Side-chain substitutions in a nanobody against a Rhizobiaceae response regulator

The starting design is a 124-residue nanobody (VHH), modelled with CDR2 and CDR3 resting on a largely helical surface of a response regulator from Rhizobiaceae. All structures and binding changes described here come from computation, and none has been checked by measurement.

Target, possibly one domain of the full protein: MPTSPLRILIAENQYLIAMEVERILCEMIACEVTITPLLRMEQDLSATAYDVVILDAAGSDEINMARAEAIRATGAEPVFLSSYGYHPGQNTGASSYPIVAKPPLPEPLAAAVEQAASQRGSDGKGFLDDR

Starting nanobody: EVQLVESGGGVVQPGRSLRLSCAASGFTFSGYSMHWVRQAPGKGLEWIGNIWLLGTTYYNPSLKSLVTISRDDSTNTLYLQMNSLRAEDTAIYYCAKSRWMLALGGTLSNLDYWGKGTLVTVSS

Predicted complex (target, then binder):
Amino acid sequence: MPTSPLRILIAENQYLIAMEVERILCEMIACEVTITPLLRMEQDLSATAYDVVILDAAGSDEINMARAEAIRATGAEPVFLSSYGYHPGQNTGASSYPIVAKPPLPEPLAAAVEQAASQRGSDGKGFLDDR
Amino acid sequence: EVQLVESGGGVVQPGRSLRLSCAASGFTFSGYSMHWVRQAPGKGLEWIGNIWLLGTTYYNPSLKSLVTISRDDSTNTLYLQMNSLRAEDTAIYYCAKSRWMLALGGTLSNLDYWGKGTLVTVSS
């Protein structure tokens, strides 16, 4: 049975940052990437199934938690991008999702994607290329 | 220089268990998917499984119940636990490094460095 590449949605308003995340992912991970602005994230989620959503963190843990719950409702798992100096999760337990500082580095980004992907399915499904 | 050195092979009776090790050097071990591949006499390469950075594993479905892959980043060591060994498990077992941090399973073309292998013979 063939296994698909990991389907990743990047929800980030700063397009140059989104392109840099896409470049890093495509160099290090077998994945298919879609980029969208944050305000269109829910529309894209309703139209296409994703495994992981990488999204820009808001300054409010309440907004971040609501977005994470919306993402998880579709079967995907969130990874937050955090601006320099911001530390989501220092306020509540709702911030237990992976966080990657901007500018993103390959190893932290890959680890965050692995953490998210492993949460999506308890049976270990993700991208397994079956021959 | 990337080096992968397998050990733990030898002659083992059918039904027994065996653990193989792979000592890695020359790269940041914790940053790459690591793989086990085997080649039985007269056969092609058979992918066994892989392990991602944080320990997520994927296995060849035909071998899934027989093998467990683990990694110890503090010692730069990859492990393959094999159980209930059969004569058809006689093979050279290779450790391999993926070029990917989160690699697809089953595809050998992404494996950029290989060890020289360790022979496992399952015989009474």

Numbering runs sequentially along each chain and follows no antibody scheme. CDR2 gathers around the target's Glu114, which takes hydrogen bonds from the backbone of binder residues Leu53 through Thr56 and from the Thr56 side chain. Nearby, the binder's Trp52 and Tyr58 lean on the target's C-terminal tail. In CDR3, Trp100, Met101, Leu102 and Leu104 together cover target residues Glu27 to Ala30 and a helix face running from Pro106 to Glu114. Each step makes one substitution in the running best and is compared with it.

Step 1. Against this target, Leu102→Met makes for a far worse predicted binder. This CDR3 leucine sits among the target's Ile29, Ala110, Val113 and Glu114, and with methionine there the model finds no reliable binding mode. Both side chains are hydrophobic, so the likely issue is shape: a flexible, unbranched chain may fill the site less well than leucine does.

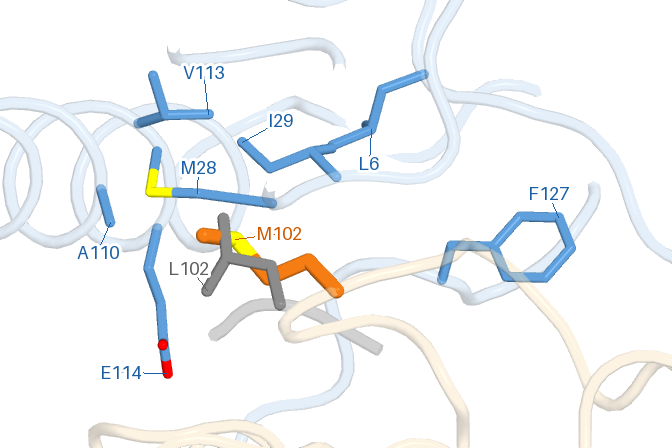
Leu102→Met, with the old side chain in gray, the new one in orange, and target residues including Ile29, Ala110, Val113 and Glu114 in blue. Only one of the repeated predictions is pictured each time, with dashes for its possible hydrogen bonds; the text follows the consensus of the predictions, so the two can differ.

Step 2. Leu54→Lys is flagged for a large predicted loss of affinity. In CDR2, Leu54 lies against the target helix at Ala111, Glu114 and Gln115 while its backbone bonds to Glu114. The lysine variant cannot be placed with any certainty. Plausibly, a long, charged side chain is a poor replacement for compact nonpolar cover on this helix, even with a glutamate nearby.

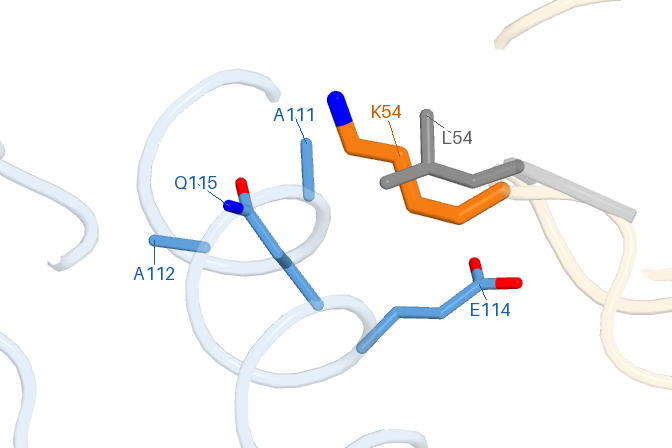
Leu54→Lys laid onto the earlier design's pose, beside target Ala111, Glu114 and Gln115.

Step 3. For Gly31→Ser, the computed verdict is that it stabilizes binding. The CDR1 glycine has no lasting contact with the target, and serine only grazes the target's Glu107, so the contacts hardly explain the gain. Serine allows fewer backbone conformations than glycine and may steady the loop. Ser31 is carried forward in the new running best.

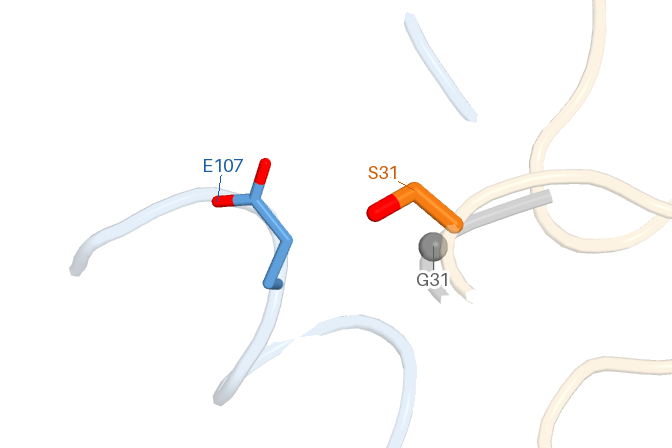
Gly31→Ser, shown with target Glu107.

Step 4. In this binder, Leu54→Pro is predicted to reduce binding sharply. Leucine touches target Ala111 and Glu114 and makes a backbone hydrogen bond to the latter, whereas the proline variant has no dependable pose. Proline lacks an amide hydrogen to donate and restricts the backbone, so it probably disturbs the way CDR2 wraps the carboxylate.

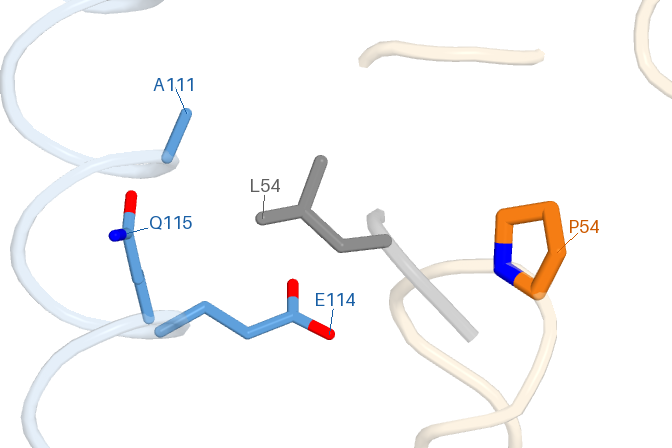
Leu54→Pro superimposed on the earlier design's pose, with target Ala111, Glu114 and Gln115.

Step 5. The Tyr58→Val variant comes out as strongly affinity-lowering in the prediction. In the running best, this CDR2 tyrosine rests on Phe127 in the target's tail. With valine, no convincing complex emerges. A short, beta-branched side chain presumably cannot reach the tail or offer it the broad face of an aromatic ring.

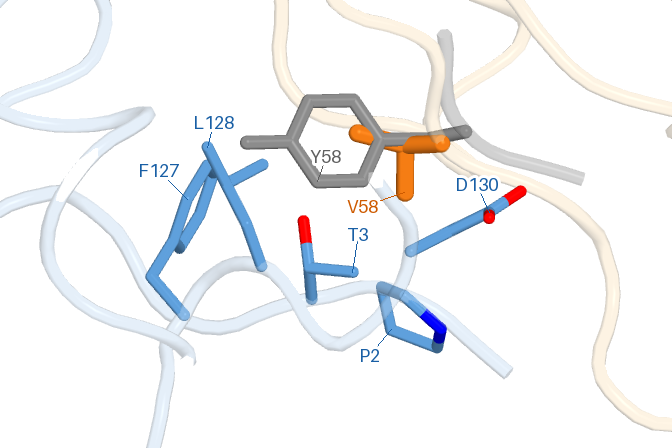
Tyr58→Val, with target residues including Thr3, Phe127 and Leu128.

Step 6. As for Leu104→Phe, predicted binding suffers. The CDR3 leucine contacts Thr3, Ser4 and Pro5 near the target's N-terminus, along with Ala30. Phenylalanine keeps Pro5 and Ala30 and reaches Pro2, but gives up Thr3 and Ser4. The flat, rigid ring seems to follow this stretch of loop less closely, despite its larger hydrophobic surface.

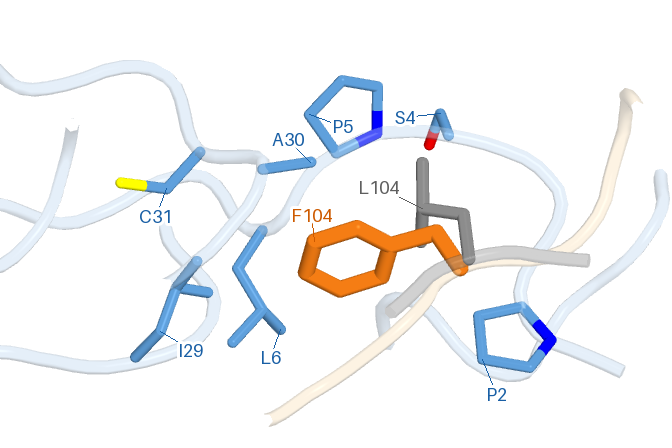
Leu104→Phe among target residues including Pro2, Ser4, Pro5 and Ala30.

Step 7. Leu102→Gln is expected to make for a much poorer binder against the target. Here leucine nestles against target Ile29, Val113 and Glu114, and its backbone pairs with that of Ala30. The glutamine variant's placement is uncertain. Burying an amide in a mostly nonpolar site likely costs hydrogen bonds to water that the target cannot replace.

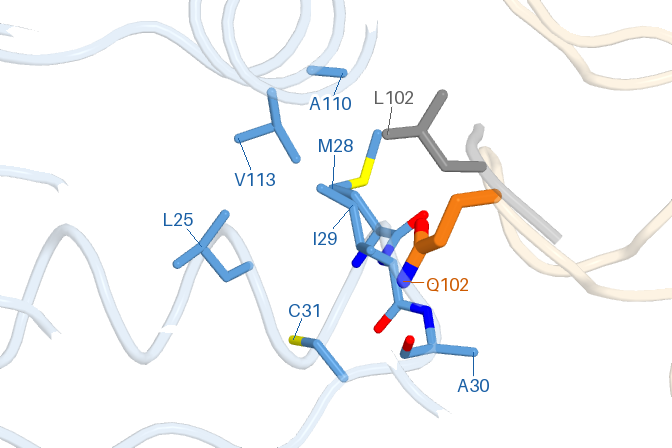
Leu102→Gln laid onto the earlier design's pose, near target Ile29, Ala30, Ala110 and Val113.

Step 8. Trp100→Leu is flagged for a large predicted gain in affinity. Tryptophan at this CDR3 position lies across target Glu27, Met28 and Ile29, while leucine sits on Met28 and Ala30. Further along the loop, the binder's Gly105 gains a backbone hydrogen bond to target Thr3. One reading is that the smaller side chain lets CDR3 as a whole settle more closely. Leu100 joins Ser31 in the running best.

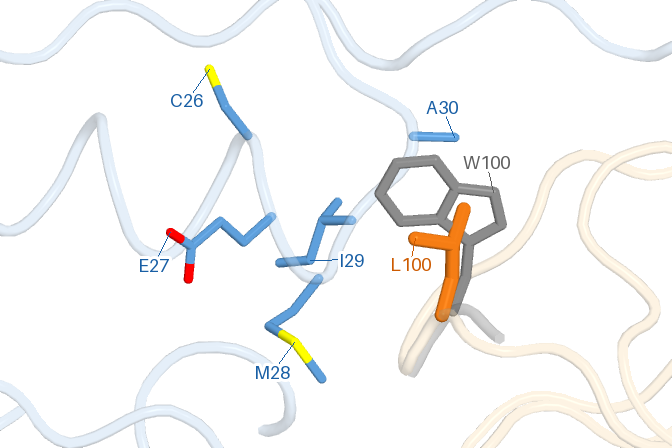
Trp100→Leu alongside target residues Cys26 through Ala30.

Step 9. The modelled verdict on Leu54→Phe is that it greatly destabilizes binding. Phenylalanine retains the packing on target Ala111 and Glu114 and the backbone bond to Glu114, but loses Gln115. Elsewhere, binder Tyr58 leaves target Thr3, and framework residues Lys64 and Val67 lose their backbone hydrogen bonds to target Arg131. The bulkier ring may alter how the nanobody seats, which suggests that hydrophobicity alone is not enough here.

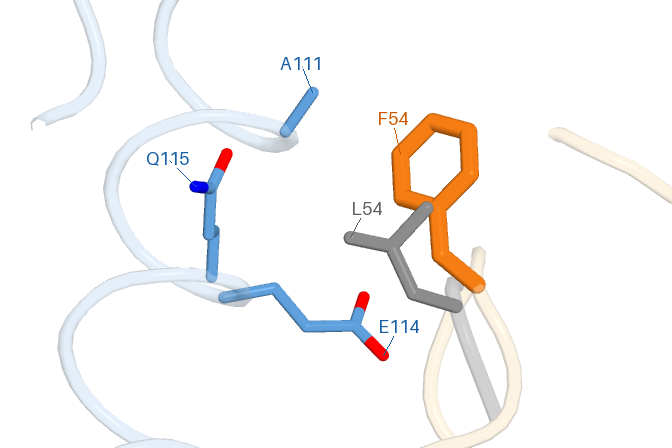
Leu54→Phe next to target Ala111, Glu114 and Gln115.

Step 10. In this nanobody, Leu53→Lys cuts predicted binding severely. The only steady target contact of this CDR2 leucine is a backbone hydrogen bond to Glu114, yet the variant has no well-defined binding mode. Lysine could in principle make the same bond, so the contacts leave the result unexplained. Perhaps the leucine side chain helps hold the loop in shape.

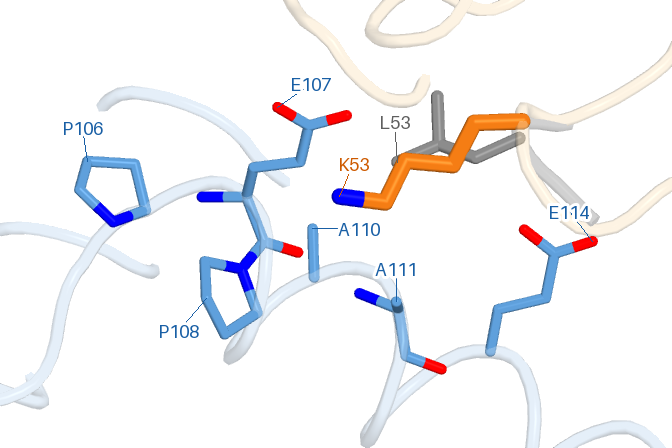
Leu53→Lys overlaid on the earlier design's pose, with target Glu107, Ala110, Ala111 and Glu114.

Step 11. The Trp52→Tyr variant is computed to lower affinity by a wide margin. This CDR2 tryptophan touches both Glu114 on the target's helix and Phe127 in its tail. With tyrosine, the model cannot settle on a complex. The ring is still aromatic, but it is probably too small to span the two as the indole does.

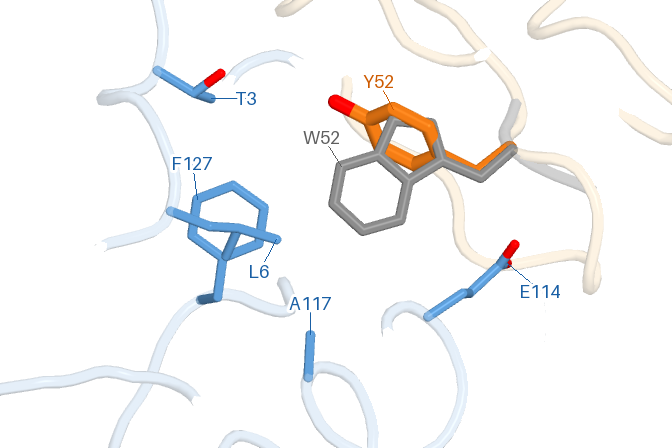
Trp52→Tyr placed on the earlier design's pose, with target residues including Glu114, Ala117 and Phe127.

Step 12. With Tyr58→Trp, predicted binding is about unchanged. Tyrosine now contacts target Thr3, Phe127 and Leu128, whereas tryptophan contacts Thr3 and Asp129. The binder's Tyr59, Lys64 and Val67 also lose their contacts with target Arg131, so those may be dispensable or offset by the new packing. Taken with the valine result, this suggests that position 58 needs a large, perhaps aromatic, side chain. The running best keeps tyrosine.

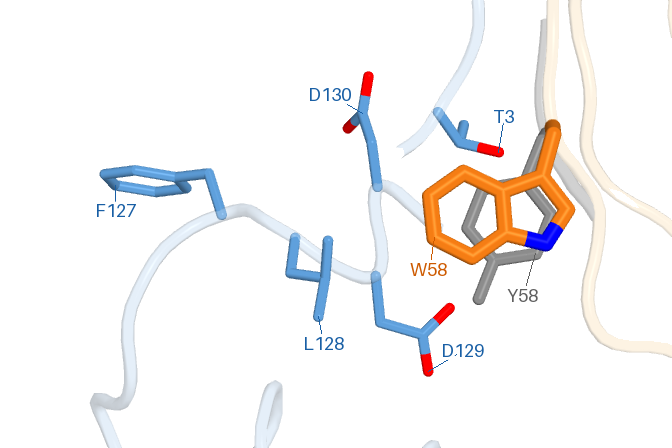
Tyr58→Trp, with target Thr3 and Phe127 through Asp130.

Step 13. Gly105→Arg makes for a far weaker binder in the model. The CDR3 glycine uses its backbone to hydrogen-bond with target Thr3, including a main-chain pairing. Arginine bonds instead to the backbone of target Arg131, and the nanobody moves. Binder Trp52 and Leu104 pick up target Ile29, while binder Tyr58 loses Thr3, and Tyr59 and Lys64 lose contacts with Arg131. A long side chain probably prevents the close approach to the N-terminal segment that glycine allows.

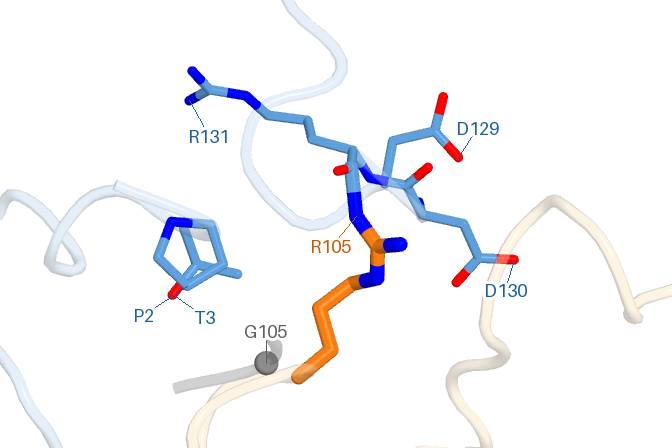
Gly105→Arg, with target Pro2, Thr3 and Asp129 through Arg131.

Step 14. Leu53→Asp draws a flag for a steep predicted drop in affinity. Leucine's backbone bonds to target Glu114, while the aspartate variant yields no trustworthy pose. Repulsion between the carboxylates could contribute. Since lysine also fares badly, however, the simpler inference is that this position needs its nonpolar side chain and tolerates neither charge.

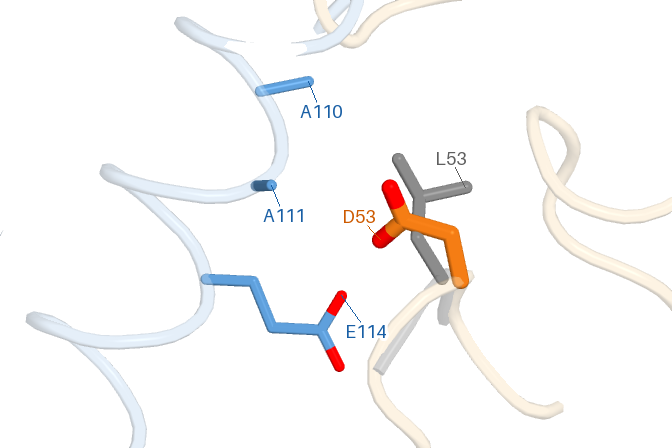
Leu53→Asp laid onto the earlier design's pose, beside target Ala110, Ala111 and Glu114.

Step 15. On Leu102→Phe, the predicted verdict is heavily destabilizing for binding. In the running best, leucine fits against target Ile29, Ala110, Val113 and Glu114, and its backbone pairs with Met28 and Ala30. The phenylalanine variant has no clear placement. The ring may be too bulky for the site, and together with methionine and glutamine it points to a close match for leucine's shape.

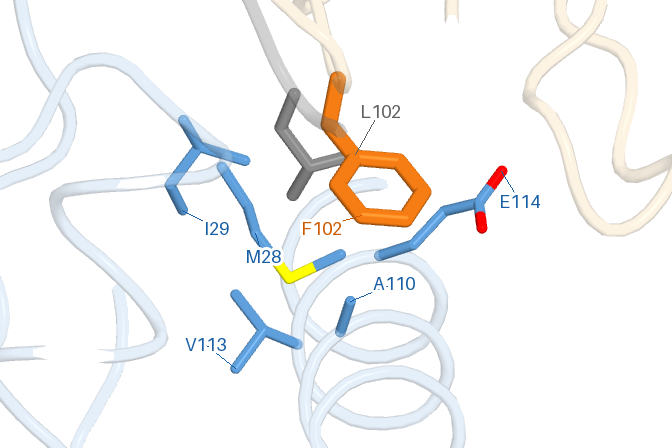
Leu102→Phe amid target Met28, Ile29, Ala110, Val113 and Glu114.

Step 16. In this binder, Leu54→Asn is expected to weaken binding greatly. Leucine covers target Ala111, Glu114 and Gln115 and bonds to Glu114 through its backbone, but the asparagine variant cannot be positioned reliably. Asparagine is roughly similar in shape but polar, so the loss of nonpolar packing is a reasonable explanation.

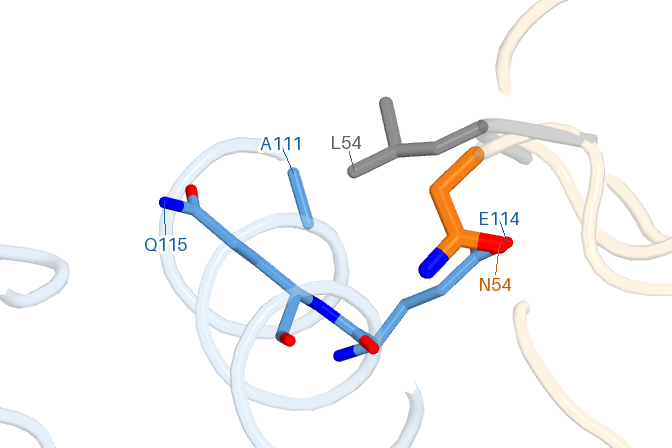
Leu54→Asn superimposed on the earlier design's pose, with target Ala111, Glu114 and Gln115.

The best design overall carries Gly31→Ser and Trp100→Leu. It is predicted to bind far better than the start, and its modelled interface is well defined.

Final nanobody: EVQLVESGGGVVQPGRSLRLSCAASGFTFSSYSMHWVRQAPGKGLEWIGNIWLLGTTYYNPSLKSLVTISRDDSTNTLYLQMNSLRAEDTAIYYCAKSRLMLALGGTLSNLDYWGKGTLVTVSS

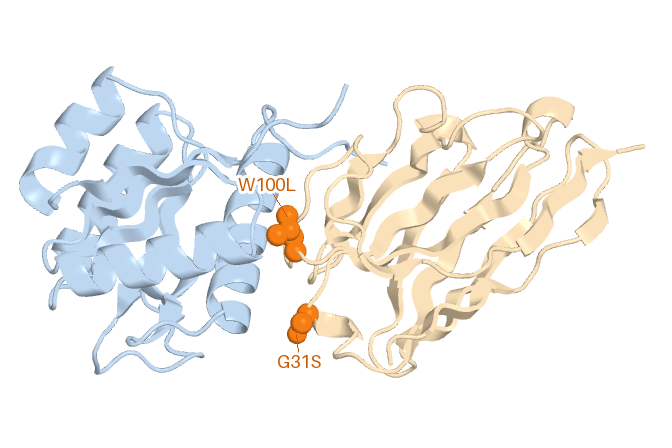
The whole final complex, with the target in pale blue, the binder in pale orange, and the changed side chains, Ser31 and Leu100, as orange spheres.

For this target, the predictions favor a CDR2 whose backbone cradles the target's Glu114, supported by well-fitted nonpolar side chains. On the binder, that means tryptophan at 52 to bridge helix and tail, leucines at 53 and 54, and a large aromatic at 58, where tyrosine and tryptophan do about equally well. In CDR3 they favor leucine at 102, between the target's Ile29 and the Ala110 to Glu114 helix face, leucine over the aromatics tried at 100 and 104, and glycine at 105 beside the target's Thr3. Serine is preferred to glycine at binder position 31, though it lies at the edge of the interface.

The predictions argue against charge at 53, proline or polar residues at 54, a short side chain at 58, and arginine at 105. They also discourage seemingly mild swaps in the heart of the interface, such as tyrosine at 52, phenylalanine at 54 or 102, and methionine at 102. At those positions, shape appears to matter as much as hydrophobicity.